Engineer: The target is a bacterial dinitrogenase iron-molybdenum cofactor biosynthesis domain-containing protein.

Target sequence: MKIGLLCDALGYKLMGAENAGHVKIYTIEDGALHEEEVKRIGDTGKLDVLIGKTMSESVVNSVDADIYLLSGADWVIKALEGYVMGTENMKKYRR

Starting minibinder: MSEELKARIRRASRAKRRTNENIIQIMIEQVEYRIRQAGGGAASREDRRMLRRLRAQLAFVRAQL

Folding the sequences together gives this model.
């Protein structure tokens, strides 16, 4: 499973589509967690999940992923935990 | 650490608990980095509190593995 999170250039702060230029990517395989270097939104390849504070049609059209919105977390890694553990209220984005 | 988070960790599969362990380790590294960059003092007080909480959470998750 490959999870992308809208972020700042360093991959630390969770951002909305209006402010994000980058995506931090984590891969989960059989409990193992692997991180990739931060990529620009257009360069992510295929993702299973994309998480951001907000979305735009531009970002939605740039990825083929299940999209979730999370306004309550400021950090990429906290949002990742919230998704994995189900500890955050995330709203699925419907197209 | 909240009771809701403890309950979710206890109910989680072993694979999911391993993933959470890895996530918490990354969180700790990021908080430690922020504390070092702040040079200590009052500016790092909230991060030091968070670091203590994350270390407790890590110990709890490891006990469930």

Analyst: All structures and outcomes here are computed rather than measured, with binding judged from predicted interfaces.

Engineer: What does R8S do to the binder?

Analyst: It ranks far worse. Binder Arg8, on the first helix, lies against target Gly86 and Thr87 and hydrogen-bonds to the backbone of Met85 and Gly86. Serine is probably too short to reach that edge, and the mutant has no reliable predicted placement.

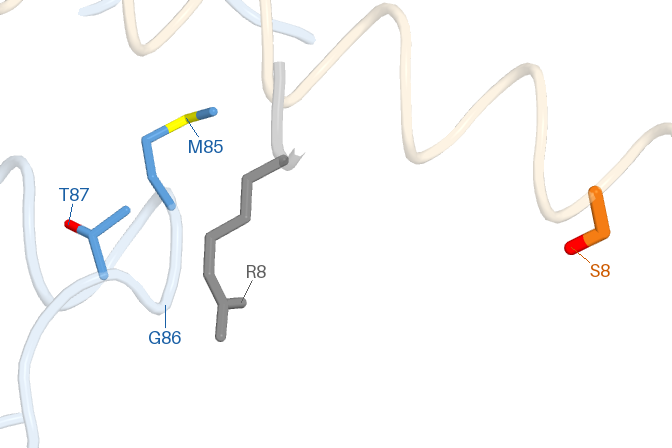
R8S overlaid on the earlier pose near target Met85, Gly86 and Thr87, with the old side chain gray, the new one orange and target residues blue. These views use one predicted model apiece and draw its polar contacts as dashes; the text follows the consensus of the predictions, so the two can differ.

Engineer: And Q57G, in the third helix?

Analyst: Far worse than the incumbent, which is still the starting design. Glycine removes a hydrogen bond to target Glu81, and the docking becomes uncertain. It also tends to destabilize helices, so the lost bond may not be the cause.

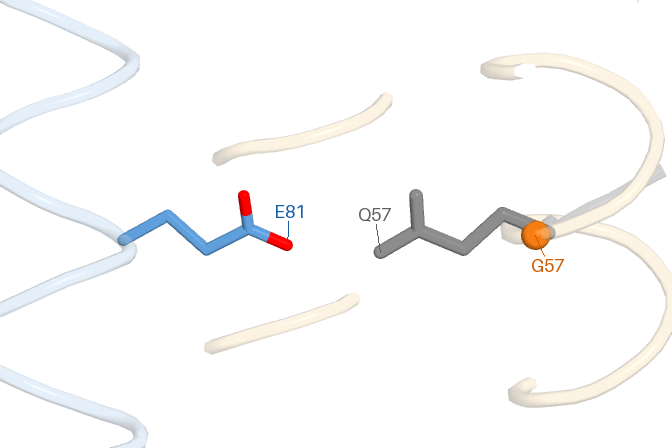
Q57G overlaid on the earlier pose beside target Glu81.

Engineer: How does K16F+N20K fare?

Analyst: The pair ranks far worse. Both original second-helix residues touch target Met85, and binder Asn20 also hydrogen-bonds to target Glu81. Lysine could in principle pair with that glutamate, but no convincing complex emerges, and either mutation could be responsible.

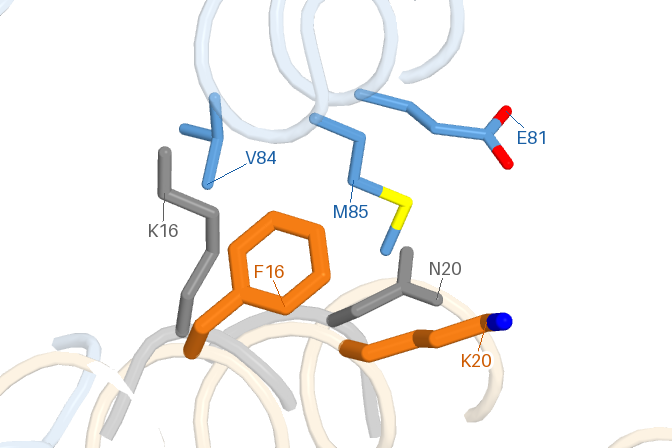
K16F+N20K with target Glu81, Val84 and Met85.

Engineer: What about I23L?

Analyst: That ranks far worse. Binder Ile23, in the second helix, nestles among Ile77, Leu80, Glu81 and Val84 on a target helix. Leucine is similarly hydrophobic but branches differently, and the prediction no longer settles on a pose. I infer that shape matters here.

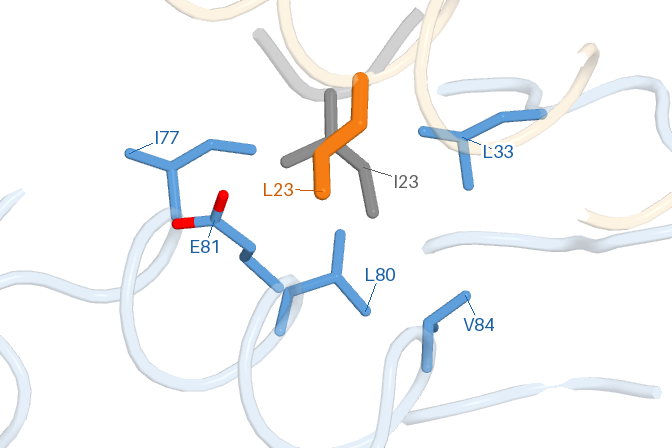
I23L among target Leu33, Ile77, Leu80, Glu81 and Val84.

Engineer: Where does A12L+I26R land?

Analyst: Far worse than the incumbent. Binder Ala12, in a loop, only grazes target Met85, while Ile26 rests on target Ile77. Arginine would bring charge to that hydrophobic contact, but without a dependable structure I cannot separate its effect from the leucine's.

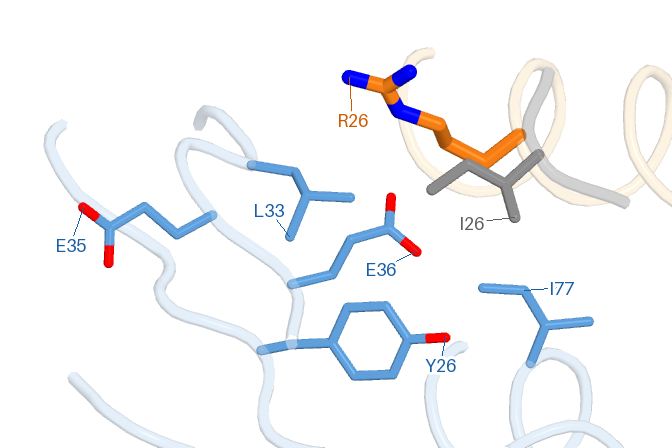
I26R near target Tyr26, Leu33, Glu35, Glu36 and Ile77.

Engineer: And A15V+R34E?

Analyst: This mutant ranks far worse. On the binder's second helix, Ala15 skims target Asp30 and Gly31, and Arg34 lies against target Trp75. Glutamate suits an aromatic face less well than arginine, and valine is a poorer helix former. Either might explain the uncertain docking.

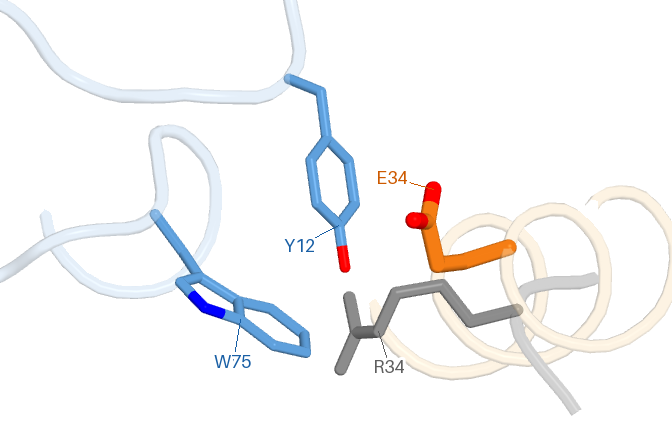
R34E beside target Tyr12 and Trp75.

Engineer: What happens with R8Y+Q30F?

Analyst: It ranks far worse. Tyrosine replaces the arginine that bonds to the target backbone, and phenylalanine replaces binder Gln30, which touches target Tyr12. Aromatic rings can pack together, but no trustworthy pose supports that here.

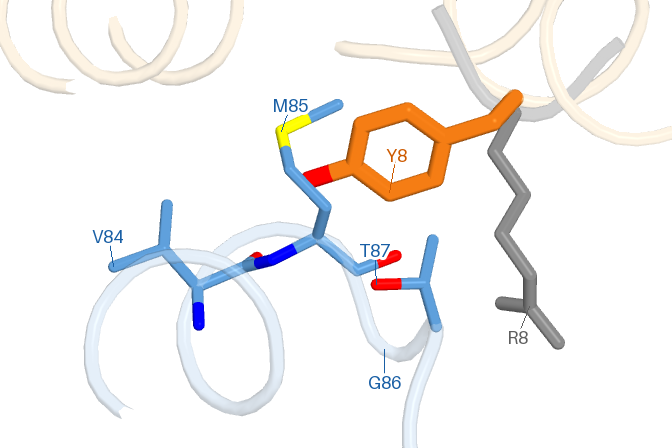
R8Y overlaid on the earlier pose near target Val84, Met85, Gly86 and Thr87.

Engineer: How about R18G+M27E?

Analyst: The result is far worse, with the binder's placement unresolved. Binder Arg18 contacts target Gly31, and Met27 spans target Ile77, Lys78 and Glu81. Glycine may loosen the second helix, while the new glutamate may be repelled by target Glu81.

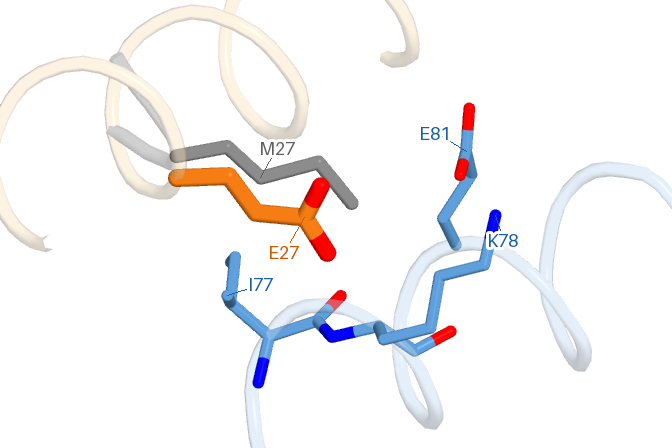
M27E overlaid on the earlier pose with target Ile77, Lys78 and Glu81.

Engineer: What comes of T19V+N22Q?

Analyst: It ranks far better and becomes the incumbent. Binder Thr19 touches target Ile28 and Val84 and hydrogen-bonds to Gly31. Valine gives up the hydrogen bonding but packs against all of them, plausibly suiting this hydrophobic patch. Binder Gln22 keeps asparagine's contact with target Leu33 and, being longer, can hydrogen-bond to the backbone of Gly31 and Leu33. Binder Met27 also picks up target Trp75. The credit belongs to the pair.

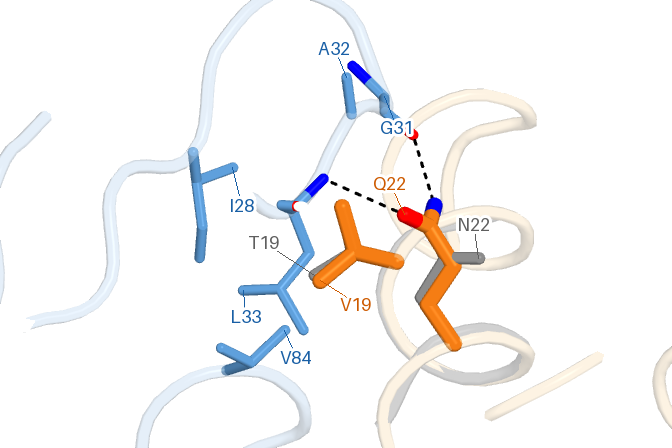
T19V+N22Q with target Ile28, Gly31, Ala32, Leu33 and Val84.

Engineer: On that background, how is I23L+I26T?

Analyst: Far worse. Binder Leu23 keeps isoleucine's partners and adds target Leu33, while Thr26 still touches target Ile77, so the contacts do not explain the drop. Leucine's earlier result alone makes it a suspect, though threonine's polarity may contribute.

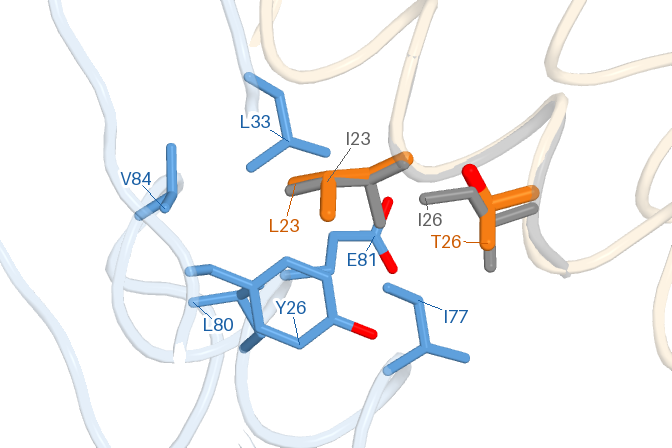
I23L+I26T near target Tyr26, Leu33, Ile77, Leu80, Glu81 and Val84.

Engineer: And N20H+Q37L?

Analyst: This one ranks better, so both mutations carry forward. Binder His20 preserves asparagine's hydrogen bond to target Glu81 and contact with Met85, and now packs against Glu81 too. Position 37 has no consistent target contact before or after, though leucine may help the helix, so neither mutation gets sole credit.

Binder Arg8 regains a hydrogen bond to the target's Met85 backbone. The binder loses its Met27 contact with target Trp75 and its Gln57 bond to target Glu81, suggesting both are dispensable.

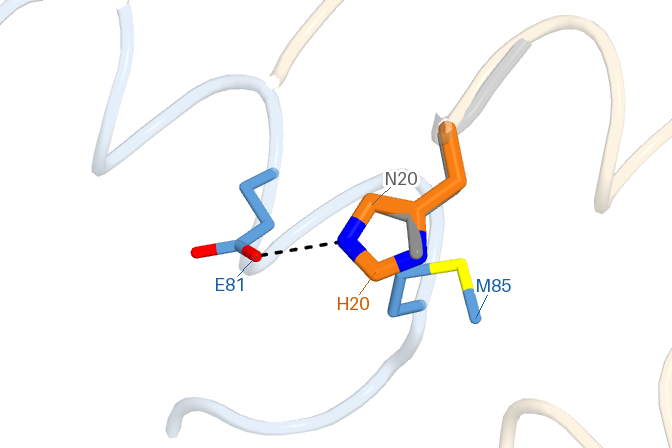
N20H beside target Glu81 and Met85.

Engineer: What about R8I+H20I?

Analyst: It ranks about the same, and the incumbent stays. Both isoleucines lie against target Met85, giving up the hydrogen bonds of binder Arg8 and His20. Binder Ile9 closes on Met85 too, and Lys16 shifts from it to target Val84, bonding to that backbone. These new contacts may offset the losses.

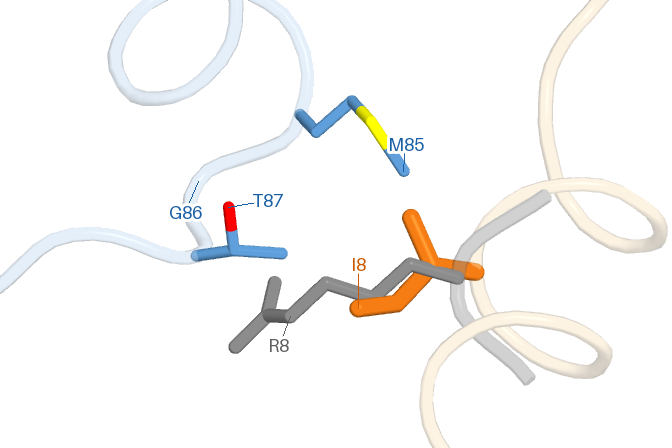
R8I near target Met85, Gly86 and Thr87.

Engineer: How does R8D+I26L compare?

Analyst: It ranks worse. Binder Asp8 makes no lasting target contact, plausibly because it is short and cannot donate arginine's hydrogen bonds. Binder Leu26 still meets target Ile77, but Ile23 loses touch with that residue. Either loss could matter.

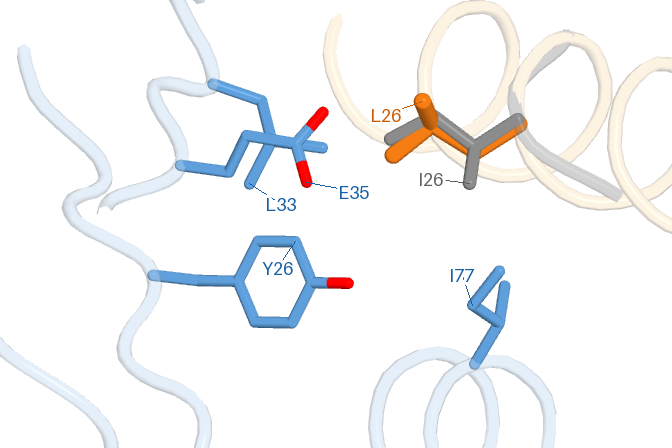
I26L with target Tyr26, Leu33, Glu35 and Ile77.

Engineer: And I23K+R34W?

Analyst: The ranking is far worse, and no credible binding arrangement appears. Lysine would put charge into the largely hydrophobic site that binder Ile23 fills, a likely problem. Tryptophan also replaces the arginine that meets target Trp75 in the starting design, and its effect is not isolated.

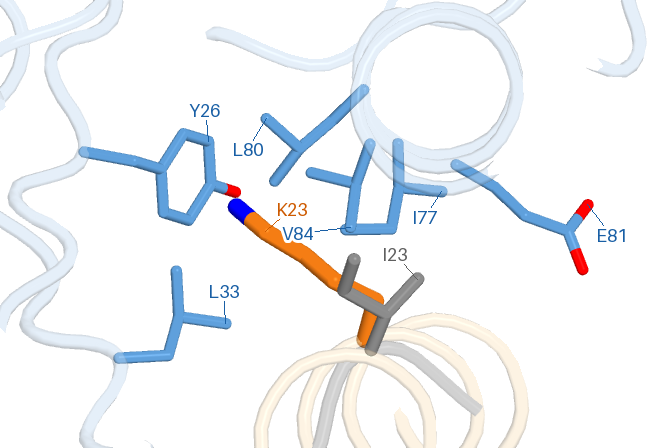
I23K overlaid on the earlier pose among target Tyr26, Leu33, Ile77, Leu80, Glu81 and Val84.

Engineer: What does K16Y+I26M give?

Analyst: A far worse ranking. Binder Tyr16 touches target Ile28 and Val84 instead of Met85, and Met26 extends beyond target Ile77 to Tyr26 and Leu33. Binder Glu3 and Arg10 gain hydrogen bonds to target Tyr68 and the Tyr83 backbone, respectively. However, binder Arg8 loses its bonds and Arg18 leaves target Gly31. The binder seems to shift into a less favorable fit.

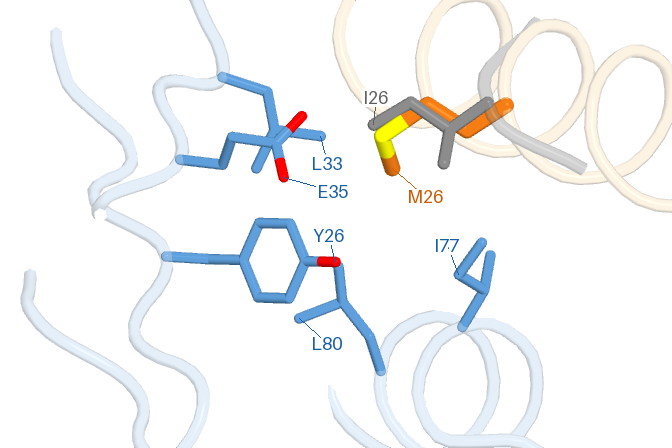
I26M near target Tyr26, Leu33, Glu35, Ile77 and Leu80.

Engineer: How does A15F do?

Analyst: Worse than the incumbent. Where alanine only skims target Asp30 and Gly31, the ring presses against them and Ile28, while binder Arg18 loses its Gly31 contact. The added bulk may crowd this turn of the target.

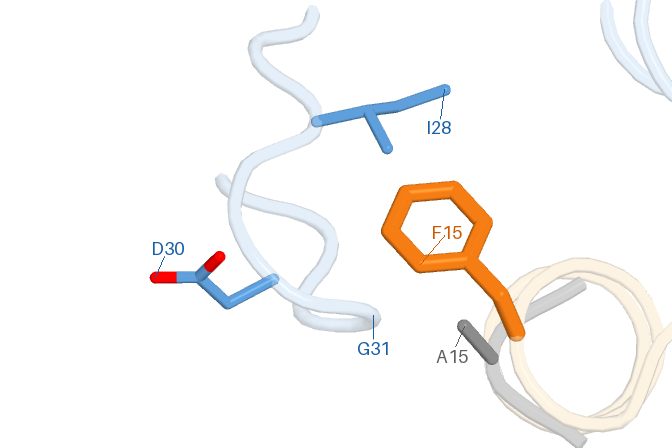
A15F beside target Ile28, Asp30 and Gly31.

Engineer: And I9V?

Analyst: It ranks better and takes over as incumbent. On the binder's first helix, Ile9 only brushes target Met85, whereas valine settles against it. The smaller side chain may let the helix sit closer.

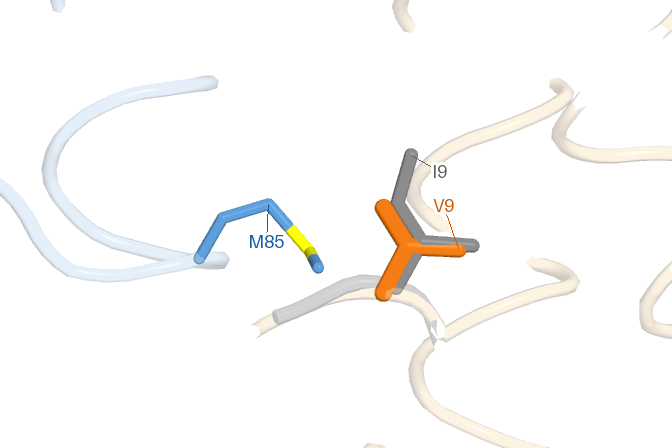
I9V next to target Met85.

Engineer: Which design is best overall?

Analyst: The one carrying I9V+T19V+N20H+N22Q+Q37L, which ranks far better than the start and has a confidently predicted interface.

Final sequence: MSEELKARVRRASRAKRRVHEQIIQIMIEQVEYRIRLAGGGAASREDRRMLRRLRAQLAFVRAQL

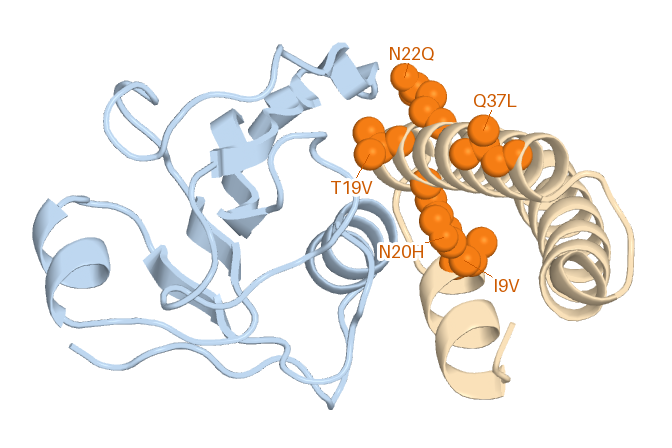
The whole final complex, with the target pale blue, the binder pale orange and side chains that differ from the start as orange spheres.

Engineer: So what does this target want from a binder?

Analyst: The predictions favor a binder helix laid along the target's hydrophobic surface. Binder Ile23 sits centrally against target Ile77, Leu80, Glu81 and Val84, supported by Ile26 and Met27 on Ile77. Binder Val19 covers target Ile28 and Val84, alongside Gln22, whose amide reaches the backbone of Gly31 and Leu33.

Target Met85 is best served by nonpolar contact from binder Leu5 and Val9, plus Lys16 and His20, with the histidine also bonding to target Glu81. Binder Arg8 bonds to the Met85 backbone, although isoleucines at 8 and 20 together rank comparably.

The predictions argue against serine at binder position 8, leucine at 23, phenylalanine at 15 and glycine at 57. Charge at 23, 26 or 27, other replacements for Ile26 and aromatics at 16 also look unfavorable, though that evidence comes only from paired mutations. Extra contacts alone do not guarantee better predicted binding.